Side-chain changes in a minibinder for 5-hydroxyisourate hydrolase

The target is 5-hydroxyisourate hydrolase: MSPKTHDNPLSSHVLDTSRGTPAEGIQIHLFKEDGEGWTLVGKKTTNQDGRVSGFLGWENFQKGIYKLKFDVKGYFEKTKTESFFPYVEIVFDIKDPEAHYHVPILLNPFGYTTYRGS

The starting binder is: QSEAEIMDAVRKILRLVERDGGVANVFVVLAPRSVASGNPAEQEAIRDYLAIQLLLRAALLRMAAESQ

In silico complex, binder last:
Amino acid sequence: MSPKTHDNPLSSHVLDTSRGTPAEGIQIHLFKEDGEGWTLVGKKTTNQDGRVSGFLGWENFQKGIYKLKFDVKGYFEKTKTESFFPYVEIVFDIKDPEAHYHVPILLNPFGYTTYRGS
Amino acid sequence: QSEAEIMDAVRKILRLVERDGGVANVFVVLAPRSVASGNPAEQEAIRDYLAIQLLLRAALLRMAAESQ
């Protein structure tokens, strides 16, 4: 599938590995590095399938360093689950802003796995 | 958690991952073992969480290699 057939350049997906289910209701912030720090680009919350997209449109997607910040503490607090991380940040460098990027996390209370999907 | 229950959890997650397409650049973060100093039930739960994540890492790396 061509990258520009996606409505947006960047998506994520959160799966709760302690339950074997999607993780609904996780607030995620996208930041872009601007030389003085992090500028907020967009904020989304995972849907019932644990998916999120549309942090920004193709016209605003540029080369550079981005950070996704996942509010995982709030998620585990809803079920009174003891957990280690107050939030999880994934920092990545976009070399090709014409490509689509899918950056999910496989989340449990004491660990996570990330990877680049498509 | 039995080995069968751990493998069931891993399989459930992998089915959901397969809907995301290809896999590359796999990275895993685990809490330090020192946080596992609680009571035996907490220690067992943390060990199960870590086992699931390590099995998922192995599966994701295999998927990434197969897409090459």
């Amino acid at each position: 599938m061509s990258p520009k057939t996606h409505d947006n350049p960047l998506s994520s997906h959160v799966l709760d590995t302690s339950r074997g289910t999607p993780a609904e209701g996780i607030q995620i912030h996208l930041f872009k590095e601007d030389g003085e720090g992090w500028t907020l680009v967009g904020k989304k919350t995972t849907n019932q399938d644990g998916r999120v997209s549309g942090f920004l449109g193709w016209e605003n997607f540029q080369k550079g360093i981005y950070k996704l910040k996942f509010d995982v503490k709030g998620y585990f607090e809803k079920t009174k689950t003891e957990s280690f991380f107050p939030y999880v940040e994934i920092v990545f460098d976009i070399k090709d802003p014409e490509a689509h990027y899918h950056v999910p996390i496989l989340l449990n209370p004491f660990g996570y796995t990330t990877y680049r999907g498509s | 958690q039995s080995e069968a229950e751990i493998m069931d959890a891993v399989r459930k997650i992998l089915r959901l991952v397969e809907r995301d397409g290809g896999v590359a650049n796999v990275f895993v973060v685990l809490a330090p073992r020192s946080v596992a100093s609680g009571n035996p039930a907490e220690q067992e739960a943390i060990r199960d969480y870590l086992a699931i994540q390590l099995l998922l890492r192995a599966a994701l790396l295999r998927m990434a290699a197969e897409s090459q």

All structures and binding outcomes here are computed predictions, with no experiment behind them.

Carrying Tyr49Ser in its second helix, the binder is predicted to bind better than the starting design. Tyrosine lies against target Ser18, Asn108, Pro109 and Phe110. Serine still touches Phe110 and hydrogen-bonds to Asn108 through its side chain, suggesting that a small polar group suits this spot. This variant becomes the current lead.

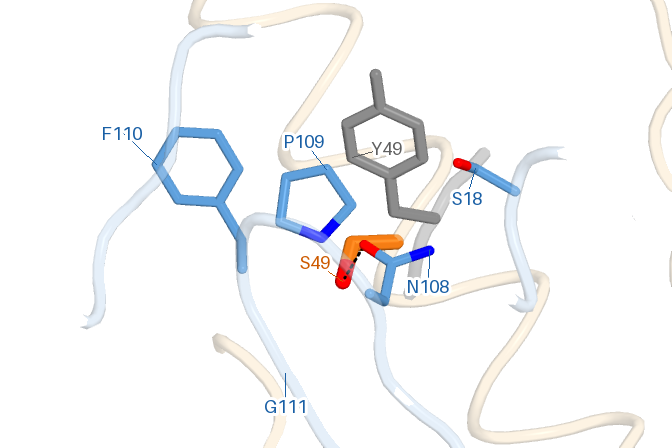
Tyr49Ser, with the old side chain gray, the new one orange, and target residues including Asn108 and Phe110 blue. Each close-up shows one of several predicted models, with close polar atoms joined by dashes; some don't hold up in repeat predictions, and the text doesn't count them.

The Gln1Thr, Asn25Phe and Ser49Trp variant is expected to bind far worse than the current lead. It cannot be placed reliably on the target, so its contacts are unknown. Tryptophan may crowd the site where serine bonds to target Asn108, but the other changes could also be responsible.

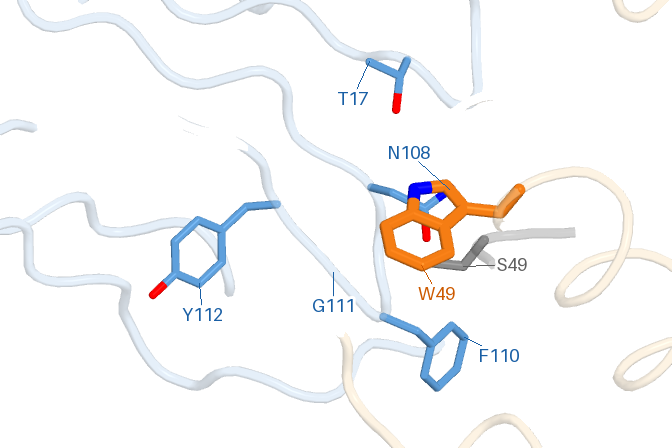
Ser49Trp beside target Asn108, Phe110 and Tyr112.

Introduced into the current lead, Val26Ala, Val28Asn and Gln53Ile produce a large predicted loss in binding. No dependable arrangement of the complex emerges. Both valines only graze the target, whereas binder Gln53, in the second helix, hydrogen-bonds to target Thr113. Isoleucine cannot make that bond, which is one plausible cause.

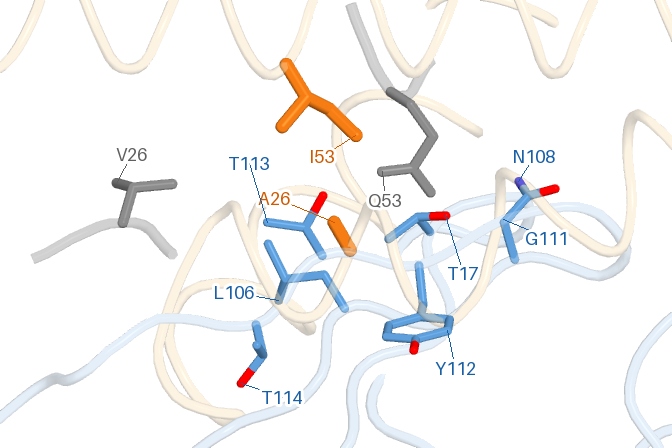
Gln53Ile and Val26Ala, overlaid on the earlier design's pose, near target Tyr112, Thr113 and Thr114.

With Val28Thr, Glu42Phe and Ile46Val, the complex is predicted to form much more readily. On the binder's strand, threonine keeps valine's branched shape and adds a hydrogen bond to target Thr113. In the second helix, phenylalanine rests against target Glu82, replacing a glutamate that probably repels it, while Val46 retains the contact with target Phe110. The new bond and the charge relief may both help, though this step cannot separate them. All three changes carry forward.

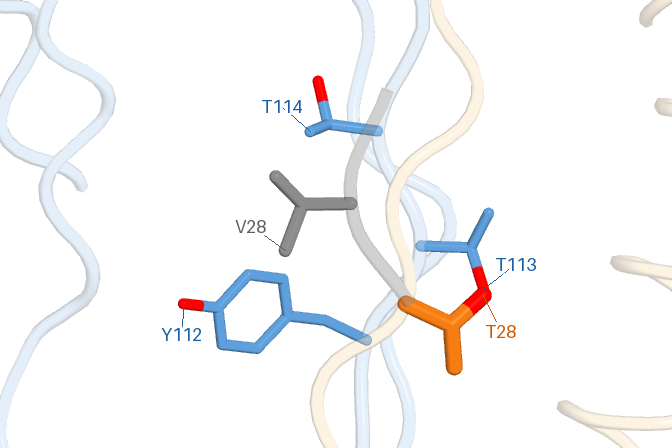
Val28Thr beside target Tyr112, Thr113 and Thr114.

Let's talk about Gln53Leu. It hurts predicted binding. Leucine preserves glutamine's packing against target Asn108, Gly111 and Tyr112, but loses its hydrogen bonds to Thr17, Thr113 and the Leu106 backbone. Because this change comes alone, it is good evidence that filling the space is not enough and that the amide matters.

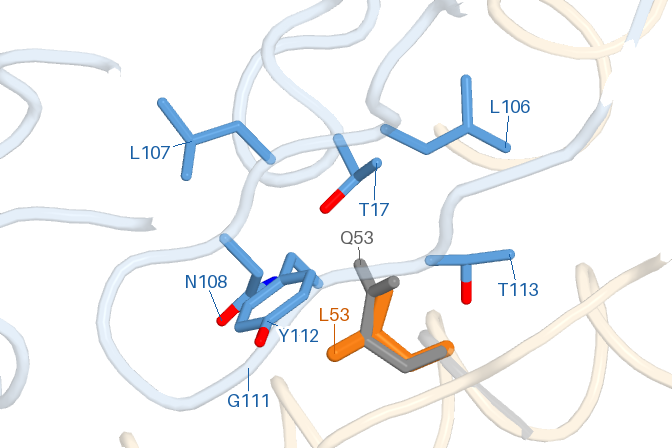
Gln53Leu among target Thr17, Leu106, Asn108 and Thr113.

A quick look at Lys12Arg with Ser49Ala: the pair seems to hurt modelled binding. In the first helix, arginine touches target Gly20 just as lysine does. Alanine lacks the hydroxyl that bonds to target Asn108 and the Phe110 backbone, although its own backbone bonds to Asn108. The missing hydroxyl is the likelier cause, but is not tested alone.

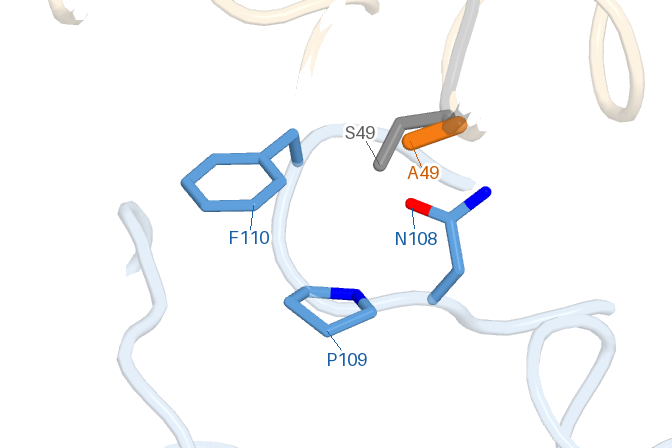
Ser49Ala beside target Asn108, Pro109 and Phe110.

Carrying Asn25Arg, Val35Asn and Ile52Leu, the binder is greatly impaired in predicted binding. Its loop position 25 stays marginal either way. Asparagine gives up the contacts of loop residue Val35 with target Phe84 and Phe110, and leucine, in the second helix, only brushes target Thr17 where isoleucine packs. Lost nonpolar contact plausibly explains the drop.

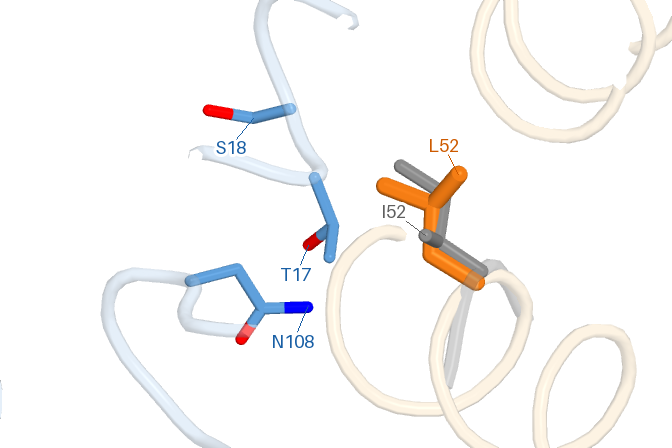
Ile52Leu near target Thr17, Ser18 and Asn108.

The Val46Met and Leu60Val variant is computed to bind far worse. Both changes lie in the second helix. Methionine still meets target Phe110, but the shorter Val60 scarcely reaches target Tyr115, which also loses its contact with binder Val17. Leaving that ring less covered may be costly, though methionine's bulk could contribute.

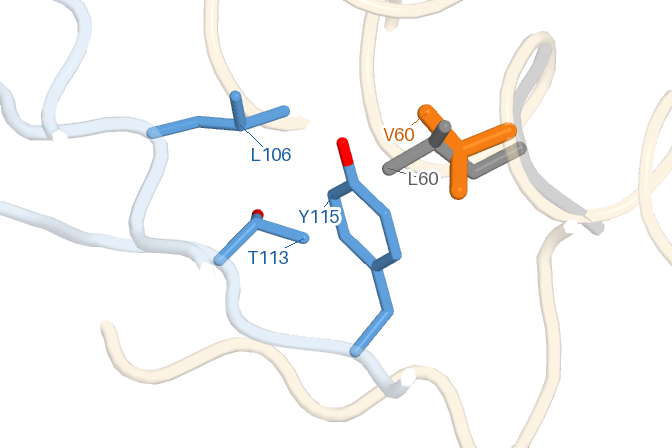
Leu60Val near target Leu106, Thr113 and Tyr115.

Introduced together, Val29Leu and Leu56Lys produce a large loss in predicted binding. On the strand, leucine keeps the backbone bond to target Tyr112 but loses target Phe85. In the second helix, lysine gives up leucine's contact with target Thr17 and finds no stable partner. The binder shifts, drawing its Ile13 off target Leu15 and Thr17, so the damage appears to spread beyond the changed sites.

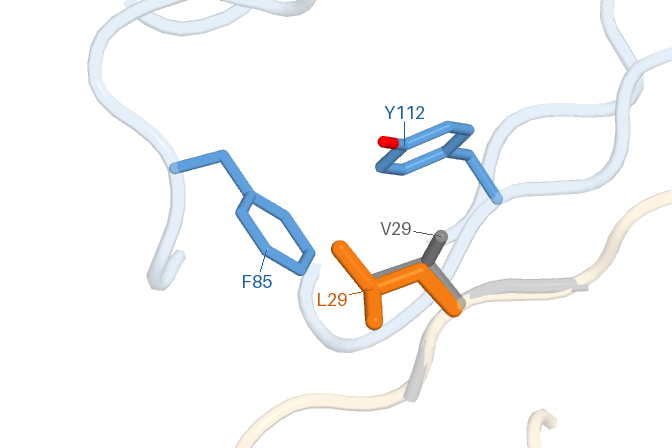
Val29Leu beside target Phe85 and Tyr112.

With Lys12Arg, Val35Ala and Gln53Leu, the complex is expected to form much less readily. Arginine adds a bond to the backbone of target Arg19, but leucine again forfeits glutamine's hydrogen bonds, and alanine keeps target Phe84 while losing Phe110. The drop exceeds that of Gln53Leu alone, suggesting an added cost from the accompanying changes.

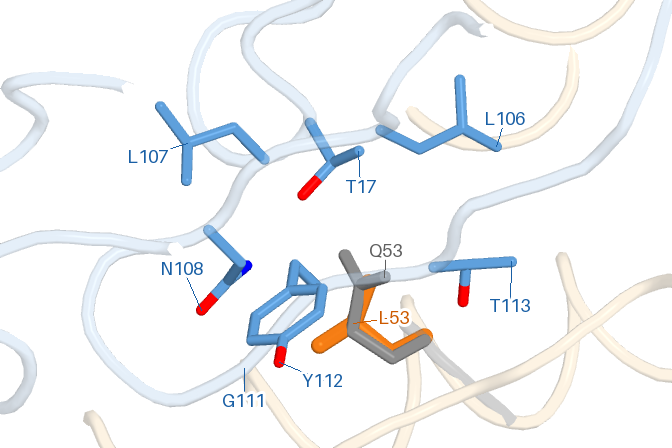
Gln53Leu with target Thr17, Asn108, Tyr112 and Thr113.

Consider Gly22Glu, Leu30Phe and Ile52Leu. Together they badly hurt predicted binding. In the binder's loop, Glu22 gains a backbone bond to target Ser118, while strand position 30 remains peripheral and position 52 trades target Thr17 for Ser18. These contacts do not explain so large a loss. Ile52Leu has now appeared in two poor variants, though never alone.

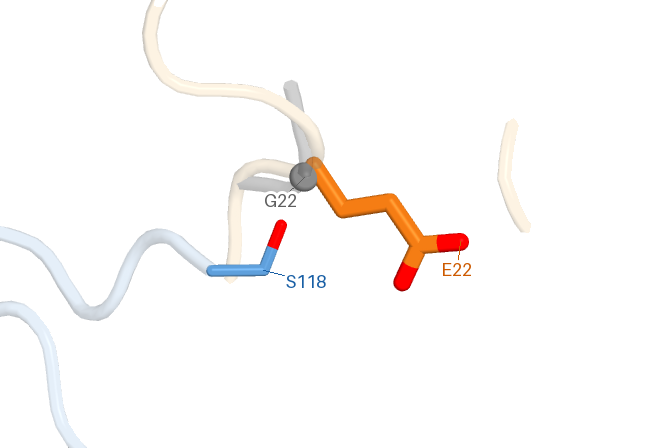
Gly22Glu beside target Ser118.

A quick pass on Leu16Ile with Phe42Leu: the pair seems to help computed binding. In the first helix, isoleucine keeps target Leu15 and lets go of Pro22. Leu42 touches target Phe110 as well as Glu82, and binder Gly21 gains bonds to target Ser118. These gains may outweigh the bonds that binder Asp20 loses to target His13 and His102. Both changes join the current lead.

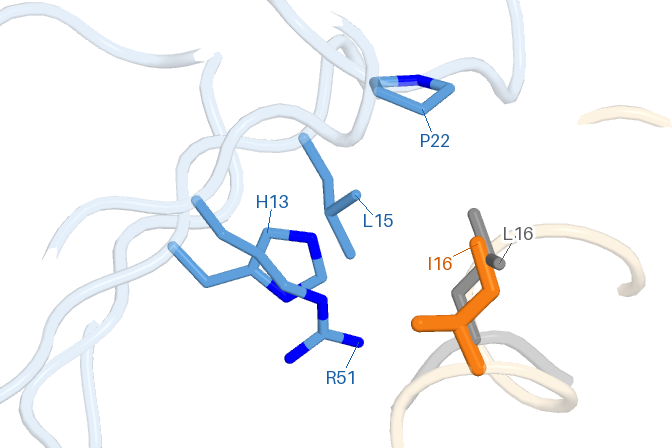
Leu16Ile among target His13, Leu15, Pro22 and Arg51.

Carrying Ile13Tyr and Asp20Tyr in its first helix, the binder is predicted to be far weaker than the current lead. Tyr13 bonds to the target backbone at Thr17 and Gly20 but loses isoleucine's contacts with Leu15 and Leu106. Tyr20 touches target His102 and replaces the salt bridge to target Arg51 with a hydrogen bond. The new bonds apparently cannot repay the lost hydrophobic fit and charge pairing.

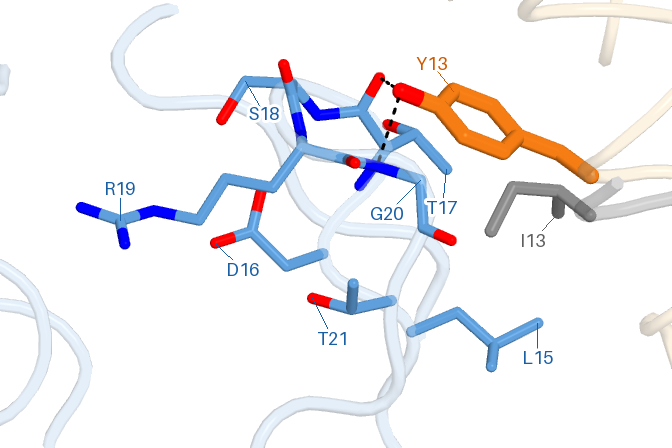
Ile13Tyr near target Leu15, Thr17 and Gly20.

The Phe27Asn variant is predicted to bind about as well as the current lead. This strand position loses the ring's contact with target Thr114 but keeps its backbone bond to that residue, so the ring seems dispensable. The change is not kept.

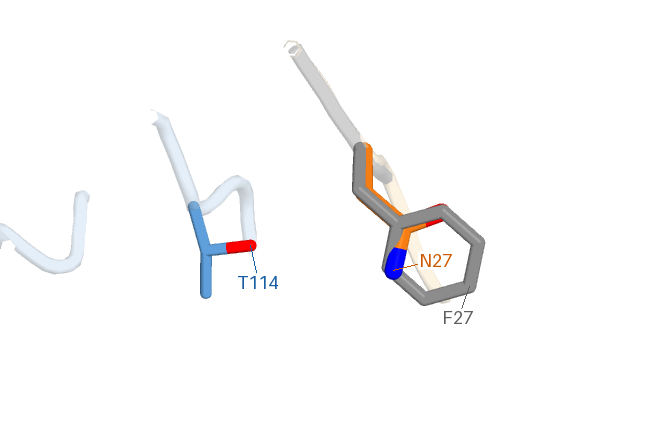
Phe27Asn beside target Thr114.

Introduced into the current lead, Phe27Thr produces essentially no change in modelled binding. Again the packing against target Thr114 goes and the backbone bond stays. Three quite different side chains fare alike, which suggests that the main chain does the work here. The current lead retains phenylalanine.

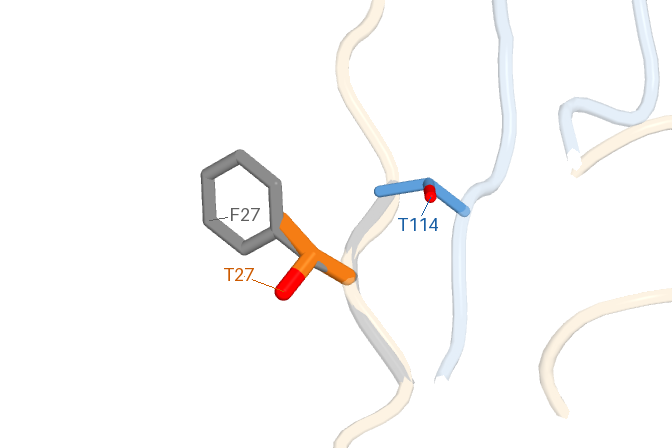
Phe27Thr beside target Thr114.

With Ala9Val, Gly22Ile and Pro32Ile, the complex is predicted to form far less readily. Its structure is too uncertain to assign contacts. In the current lead, first-helix Ala9 and loop Gly22 hardly meet the target, while loop Pro32 rests on target Phe84. Branched side chains might disturb the local backbone, but the cause is unresolved.

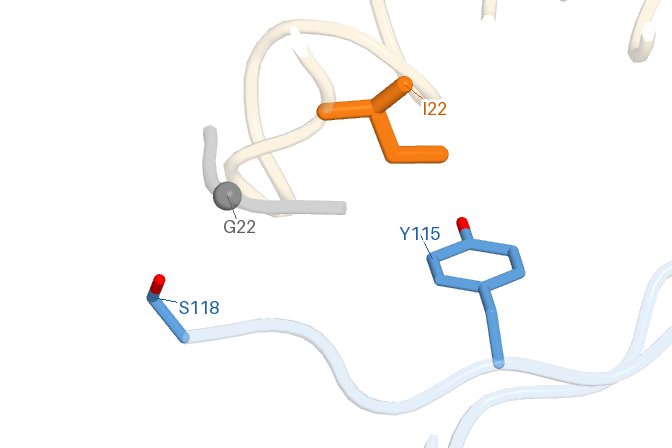
Gly22Ile near target Tyr115 and Ser118.

Now take Ala9Ser with Gly22Trp. They leave predicted binding about the same. Both positions gain contacts: serine bonds to the backbone of target Ser18, and tryptophan lies along target Arg116, Gly117 and Ser118. Binder Gly21 loses its bonds to Ser118, however, perhaps cancelling the gains. Neither change is kept.

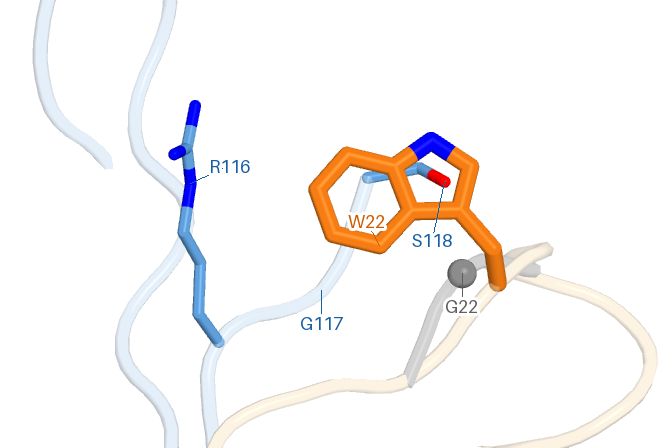
Gly22Trp beside target Arg116, Gly117 and Ser118.

The best design overall carries Leu16Ile, Val28Thr, Glu42Leu, Ile46Val and Tyr49Ser, and is predicted to bind far better than the start, with a confidently modelled interface: QSEAEIMDAVRKILRIVERDGGVANVFTVLAPRSVASGNPALQEAVRDSLAIQLLLRAALLRMAAESQ

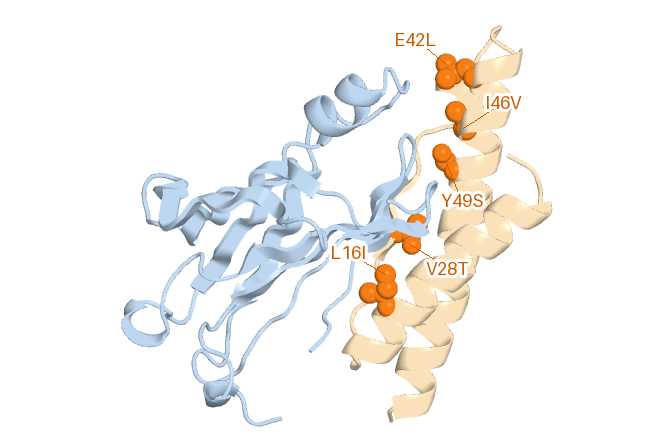
The whole final complex, with the target pale blue, the binder pale orange and side chains that differ from the start as orange spheres.

The predictions favor a binder whose backbone at positions 24, 27, 29 and 31 pairs with target Arg116, Thr114, Tyr112 and Phe110. Beside that pairing they favor well-placed polar groups: Gln53 for target Thr17, Thr113 and the Leu106 backbone, a small Ser49 for target Asn108, and probably Thr28 for target Thr113. Evidence from combined changes supports binder Asp20 opposite target Arg51, along with medium-sized hydrophobic side chains: Ile13 against target Leu15 and Leu106, Val29 and Val35 against the target's phenylalanines, Ile52 and Leu56 against target Thr17, and Leu60 against target Tyr115.

Binder position 27 tolerates variety. Elsewhere on the binder, the predictions argue most directly against leucine at 53 and tyrosine at 49. More tentatively, they disfavor a negative charge at 42 near target Glu82, and hydrophobic contact residues that are enlarged, shortened or made polar enough to lose their target partners.